Designing a nanobody against a YdhG-like protein

The target is a bacterial YdhG-like domain-containing protein.

Target sequence: MSETNQCESLEAYFNAQPEKTKQALLKLKECNLEVIPNTTELFNYNIPAYTLVEEGKREQQIMIAGYENHVGFYPNSTTIEKFKTELNGNKTGKGTVQFPLDKPLPKELIIKMIKFRLELLNTTKT

Starting nanobody, numbered sequentially along its chain: QVKLQESGGGLVQPGGSLRLSCASSVPVSSLIRVGWYRQAPGKQRELVAGIYGGRATYYADSVKGRFTISRDDAKNTVFLQMNSLTTEDTAVYYCNADIFSDGDLYDYWGQGTQVTVSS

Modelled complex:
């Protein structure tokens, strides 16, 4: 039995993506690193995740994922609801928004969403 | 809930081919990843092949060059083409998928399909 039989490393995930998807995911990663400087990058359910607090579990993480024609951004349901107006041109669901690969990522909006998510978590822990 | 239904298993001679199907109750294009796993009696379940939502693929070393995973969005199905089969490929093959749905991450397993390679 090989413990490396799983093809689930962060490096492998990014390198396997088509080039446009990879570049969009790297930009999403950069947005998280900009807002959360002490974040830990994890690989949960075969996608990258970024902790909002030290040793944060799934509900204290932001996740991103690559698809054929978009990238997925998963900041949580409260964050998606908060920015619903600004996200009106994007496909959204509970806790998720899609950013098409044929348009520039809205970096300033994404950063605002990550900041809100981080502030929301800190406020609810008092 | 996501339901996964495997099919295409059966009995085949060494050197033969089989094509497995994993039909999904949700669009396969909405899945983060679909993977094929297999389990022989008395052994641990092991990864065989997978395909990400962006269509990037990956394979276990033991099947590279013999197996091909693909996704057909119109049929809402992921396929595993298995060529040059040997008795070591005998196992129950399972489809597994990851999805972000209803605010969280979930994974789902199919029921499995038996592949038997014997003379």
């Amino acid at each position: 039995m090989s413990e490396t039989n799983q093809c689930e490393s962060l490096e492998a995930y990014f390198n396997a993506q088509p080039e446009k998807t990879k570049q969009a995911l790297l930009k999403l990663k950069e947005c998280n690193l900009e807002v959360i400087p002490n974040t830990t990058e994890l690989f949960n359910y075969n996608i990258p995740a970024y902790t909002l607090v030290e040793e944060g579990k799934r509900e204290q993480q932001i996740m991103i994922a690559g698809y054929e024609n978009h990238v997925g951004f998963y900041p949580n349901s409260t964050t998606i609801e908060k920015f619903k107006t600004e996200l009106n041109g994007n496909k959204t669901g509970k806790g998720t928004v899609q950013f098409p690969l044929d348009k520039p990522l809205p970096k300033e909006l994404i950063i605002k969403m990550i900041k809100f998510r981080l502030e929301l978590l800190n406020t609810t822990k008092t | 809930q996501v339901k996964l239904q495997e099919s295409g298993g059966g009995l085949v001679q060494p050197g033969g081919s089989l094509r497995l199907s994993c039909a999904s109750s949700v669009p396969v294009s909405s899945l983060i990843r679909v993977g094929w796993y297999r389990q022989a009696p008395g052994k641990q379940r092991e990864l065989v092949a997978g395909i990400y939502g962006g269509r990037a693929t990956y394979y276990a070393d033991s099947v590279k060059g013999r197996f091909t995973i693909s996704r057909d969005d119109a049929k809402n199905t992921v396929f595993l083409q298995m060529n040059s089969l040997t008795t070591e490929d005998t196992a129950v093959y399972y489809c597994n998928a990851d999805i972000f749905s209803d605010g969280d991450l979930y994974d789902y397993w199919g029921q499995g399909t038996q592949v038997t390679v014997s003379s």

All structures and changes in binding described here come from a computer model's assessment of each mutant, and none is measured.

1. What happens when the binder's CDR2 takes the substitution R55V? It is expected to hurt. R55 lies against the target's E68 and forms a salt bridge with it. Valine still touches E68 and adds the target's P18 and Y67, but it has no charge to offer. Farther away, the salt bridge between binder D102 and target K94 also disappears. The added nonpolar contact apparently cannot make up for these losses, so R55 stays.

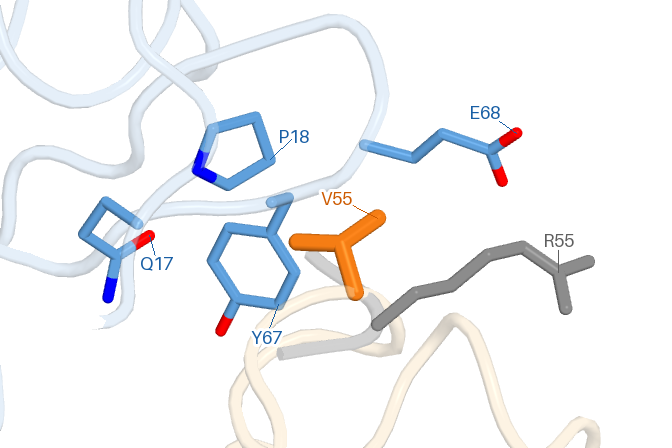
R55V near target Q17, P18, Y67 and E68, with the old side chain in gray, the new one in orange and target residues in blue. Each close-up shows one of several predicted models, with close polar atoms joined by dashes; the text counts only contacts that most of the models share.

2. How does L105Y fare in the binder's CDR3? This mutant comes out far behind in the prediction. Leucine nestles among the target's Y45, I47, R58 and M63, and its backbone hydrogen bonds to R58. Tyrosine keeps only Y45, and nearby binder D102 loses its salt bridge with target K94. A long side chain with a polar tip may be hard to fit into this largely hydrophobic patch.

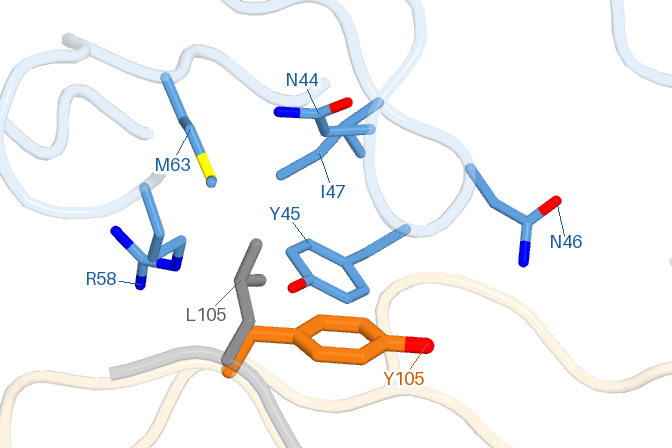
L105Y with target N44, Y45, N46, I47, R58 and M63.

3. What does A56F do in the binder's CDR2? It is expected to hurt badly. The small alanine rests against A16, in a target helix, whereas with phenylalanine the model cannot place the binder reliably. Two alanines in contact imply a close approach, probably too close for an aromatic ring.

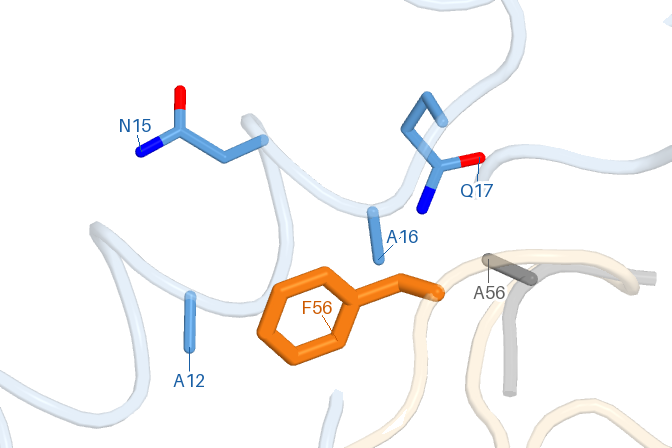
A56F with target A12, N15, A16 and Q17.

4. Does Y58F, also in CDR2, change the picture? It comes out ahead in the prediction. The binder's tyrosine only grazes target C7, while phenylalanine settles against target E8, and binder Y52 gains a hydrogen bond to that same glutamate. Removing the hydroxyl may let the ring sit more comfortably against this target loop. The mutant becomes the parent sequence.

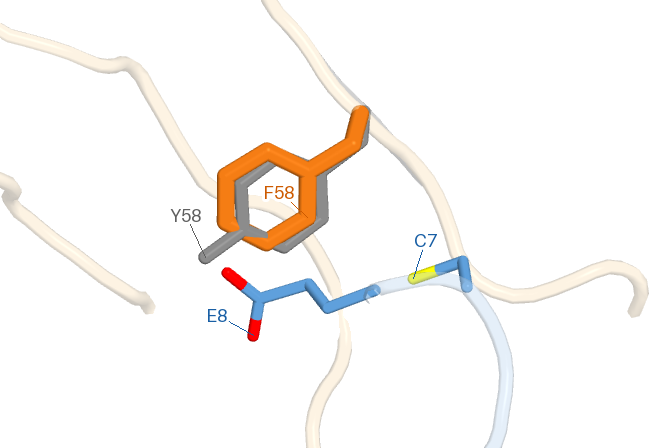
Y58F with target C7 and E8.

5. What follows from R33S in the binder's CDR1? The mutant falls far behind in the prediction. In the parent sequence, R33 forms a salt bridge with target E8 and leans on target N46, linking two separate loops. Serine has neither the reach nor the charge for this, which may be why no dependable binding arrangement emerges.

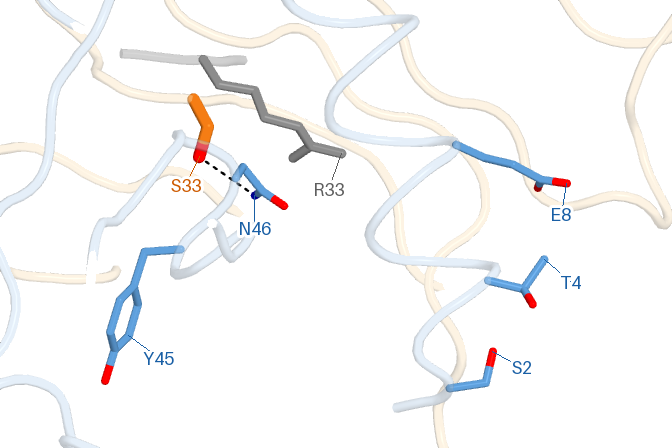
R33S with target S2, T4, E8, Y45 and N46.

6. Back in CDR2, what is the effect of G54R? It is expected to hurt a great deal. The binder's glycine skims the target's P18, G66, Y67 and E68, and with arginine the model finds no convincing complex. A positive charge near E68 might seem attractive, but the space is probably too tight for so long a side chain.

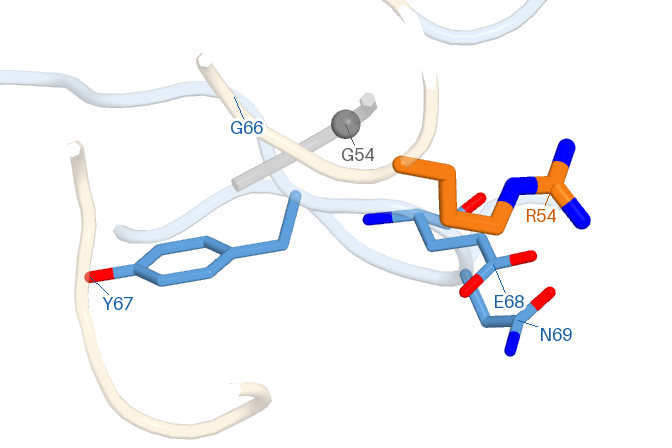
G54R laid onto the parent's pose, with target G66, Y67, E68 and N69.

7. And if the binder's CDR3 carries L105F? The prediction is essentially unchanged. Phenylalanine keeps leucine's contacts with target Y45, I47 and M63, adds Y74, and makes its backbone hydrogen bond to Y45 instead of R58. The patch can therefore hold a ring, which points to the hydroxyl as tyrosine's likely problem, although the two were tried in slightly different parents. With no clear gain, leucine is retained.

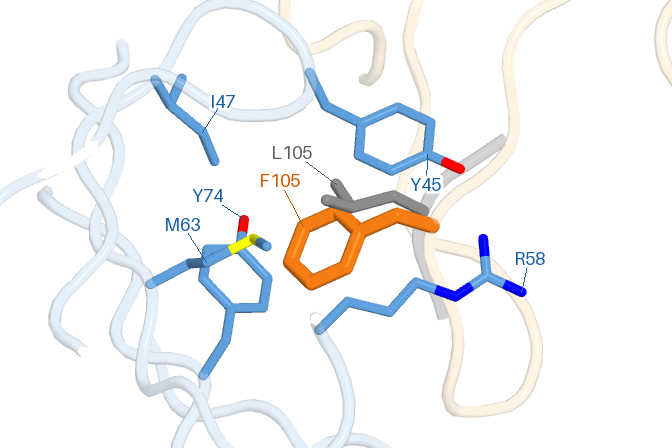
L105F with target Y45, I47, R58, M63 and Y74.

8. How does the binder respond to R33E in CDR1? This substitution is expected to hurt severely. It puts a negative charge where arginine paired with target E8, and the model loses any trustworthy placement. Repulsion could contribute, but neutral serine also fares badly, so the simpler inference is that arginine's own contacts with target E8 and N46 are needed.

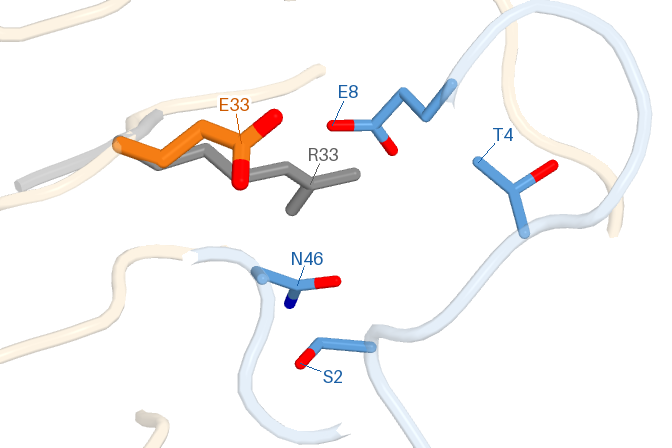
R33E laid onto the parent's pose, with target S2, T4, E8 and N46.

9. What comes of D107T in the binder's CDR3? It is expected to help. Neither the parent's aspartate nor the new threonine touches the target consistently, so local contacts do not explain the gain. A backbone hydrogen bond appears between binder G54 and target G66, but it also appears with L105F, to no benefit. An indirect effect on CDR3's shape or charge is possible. D107T joins Y58F in the parent sequence.

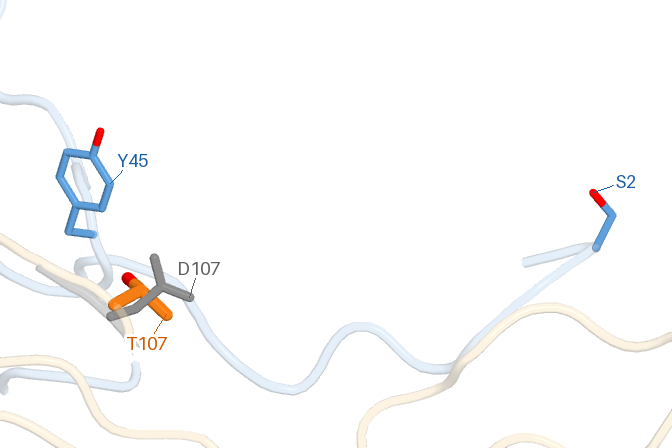
D107T with target S2 and Y45.

10. Where does S30I, in CDR1, leave the binder? It comes out far behind in the prediction. Serine and isoleucine both just brush target Y67, so the larger side chain earns no real packing. Elsewhere, binder Y52 gains contact with target N46, and binder L105 loses its backbone hydrogen bond to target R58. These small shifts hardly explain so large a drop; isoleucine may disturb CDR1 itself.

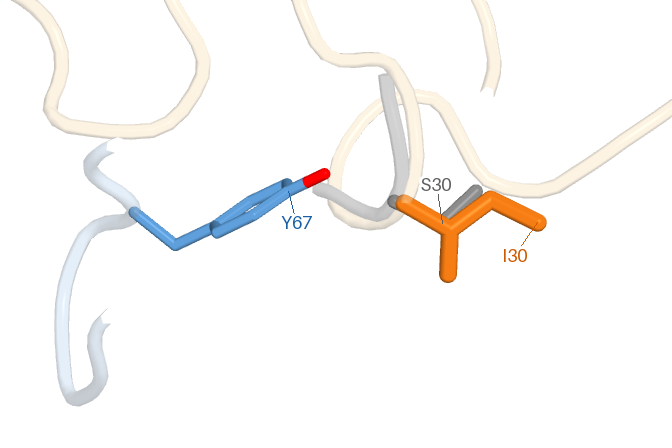
S30I with target Y67.

11. What about G53Y in the binder's CDR2? It is expected to hurt heavily. G53 hydrogen bonds to target E68, backbone to backbone, and with tyrosine the model cannot settle on how the proteins meet. Such a bond brings the main chains close together, and glycine probably permits this through its small size and flexibility.

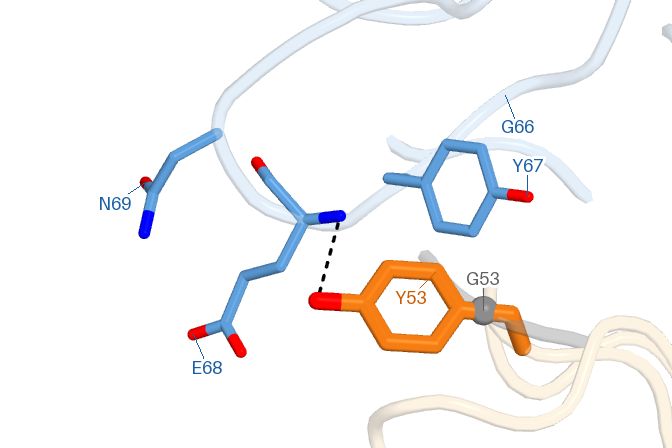
G53Y with target G66, Y67, E68 and N69.

12. How does G54S turn out, one position along? This mutant comes out ahead in the prediction. Binder G54 offers a backbone hydrogen bond to target G66, whereas serine hydrogen bonds to target Q17 and fits against P18 and Y67. Taken with G54R, this suggests a small space that a short polar side chain can usefully fill. G54S is carried into the parent sequence.

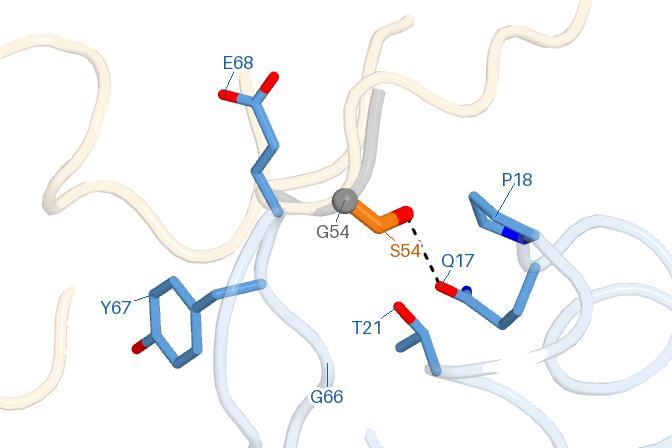
G54S with target Q17, P18, T21, G66, Y67 and E68.

13. What is the result of A56H in the binder's CDR2? It is expected to hurt substantially. Alanine's snug contact with target A16 gives way to a complex the model cannot resolve with any certainty. Histidine is more polar than phenylalanine yet fares similarly, so their shared bulk is the likelier cause.

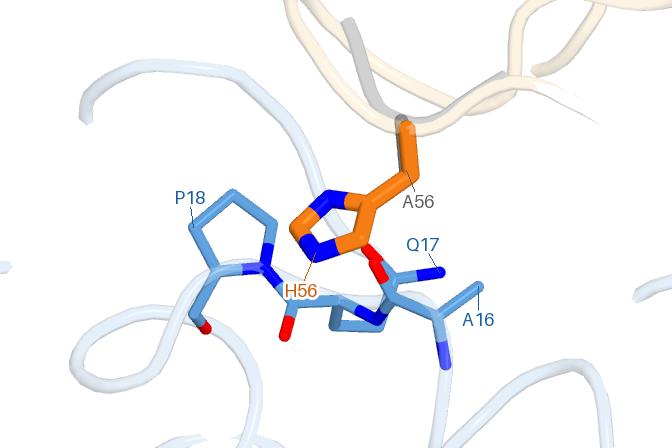
A56H laid onto the parent's pose, with target A16, Q17 and P18.

14. How does A56P compare at the same position? It too lands far behind in the prediction. The binder adopts a different pose, in which proline has no lasting contact with target A16 or any other target residue. Proline is compact, but it restricts the backbone and lacks an amide hydrogen, so it may reshape CDR2. The position seems to need both small size and an ordinary backbone.

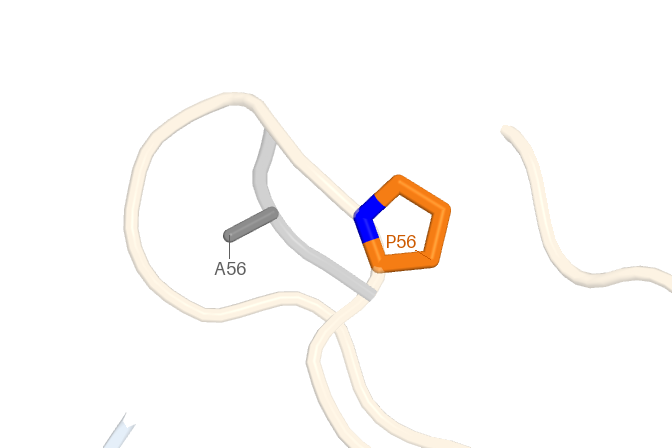
A56P, with the old binder laid onto the new pose and no target residue close enough to be drawn.

15. What does F58H mean for the binder's CDR2? It comes out about level in the prediction. Histidine lies against target E8 as phenylalanine does. Binder Y52 loses its hydrogen bond to E8 while binder Y37 gains one, and binder D98 picks up contact with target Y45. Both rings are shorter than the original tyrosine, so fit may matter more here than polarity. The parent sequence keeps F58.

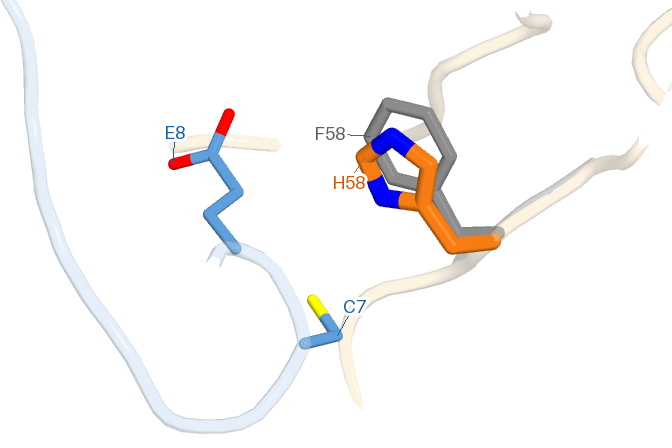
F58H with target C7 and E8.

16. What happens with S54R in the binder's CDR2? It is expected to hurt sharply. Serine's hydrogen bond to target Q17 and its fit against P18 and Y67 are given up, and no credible binding arrangement takes their place. Arginine fares just as poorly when it replaces glycine here, which supports the idea of a cramped site.

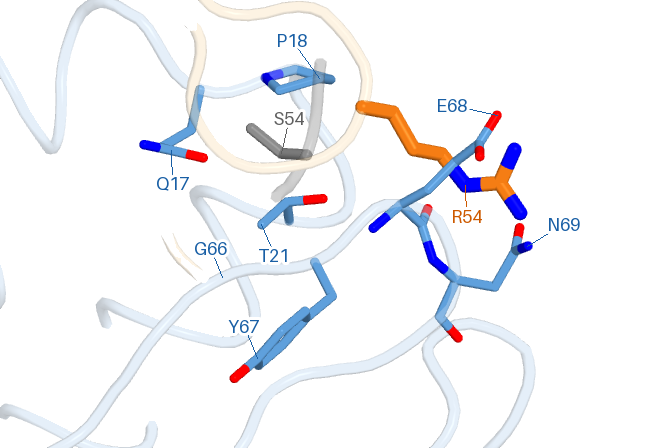
S54R laid onto the parent's pose, with target Q17, P18, T21, G66, Y67, E68 and N69.

17. Does Y59L in the binder's CDR2 make a difference? The predicted binding stays much the same. Tyrosine only glances off target C7, and leucine makes no regular contact, so little is at stake locally. Binder D98 and L105 gain contacts with target Y45 and R58, respectively. Binder Y52 again loses its hydrogen bond to target E8 without evident cost, suggesting that this bond is dispensable. Y59 remains.

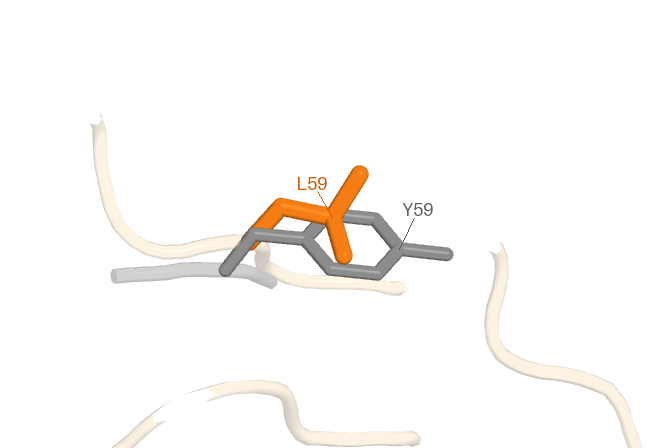
Y59L, with no target residue close enough to be drawn.

The best design overall carries G54S, Y58F and D107T. It comes out far ahead of the starting nanobody in the prediction, and its interface is modelled with confidence.

Final sequence: QVKLQESGGGLVQPGGSLRLSCASSVPVSSLIRVGWYRQAPGKQRELVAGIYGSRATFYADSVKGRFTISRDDAKNTVFLQMNSLTTEDTAVYYCNADIFSDGDLYTYWGQGTQVTVSS

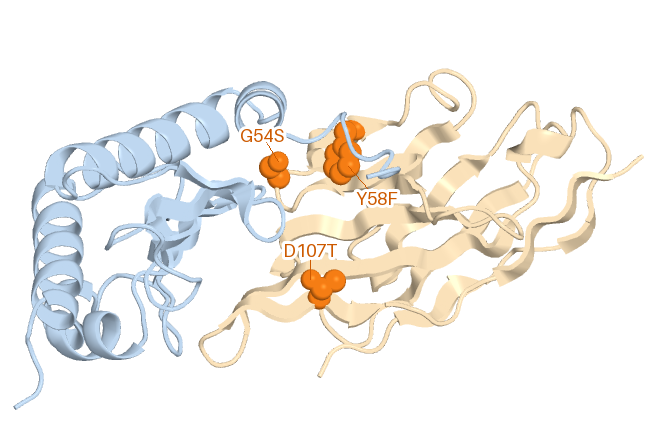
The whole final complex, with the target in pale blue, the binder in pale orange and side chains that differ from the start as orange spheres.

For this target, the predictions favor a CDR2 that approaches closely with small residues: glycine at binder position 53 against the backbone of target E68, serine at 54 beside target Q17, P18 and Y67, and alanine at 56 against target A16. They also favor arginines facing the target's glutamates, with binder R33 pairing with E8 and binder R55 with E68. At binder position 58, phenylalanine or histidine suits the contact with target E8.

In CDR3, the predictions favor leucine or phenylalanine at binder position 105, against target Y45, I47 and M63, and threonine over aspartate at 107, for reasons the contacts leave open. Binder F100 also lies against target Y74, G95 and T96, while binder D102 and D104 pair with target K94 and R58, though these binder positions are untested.

The changes to avoid in the binder, as far as the predictions go, are bulky side chains at 53, 54 and 56, proline at 56, tyrosine at 105, isoleucine at 30, and loss of the arginine at 33 or 55.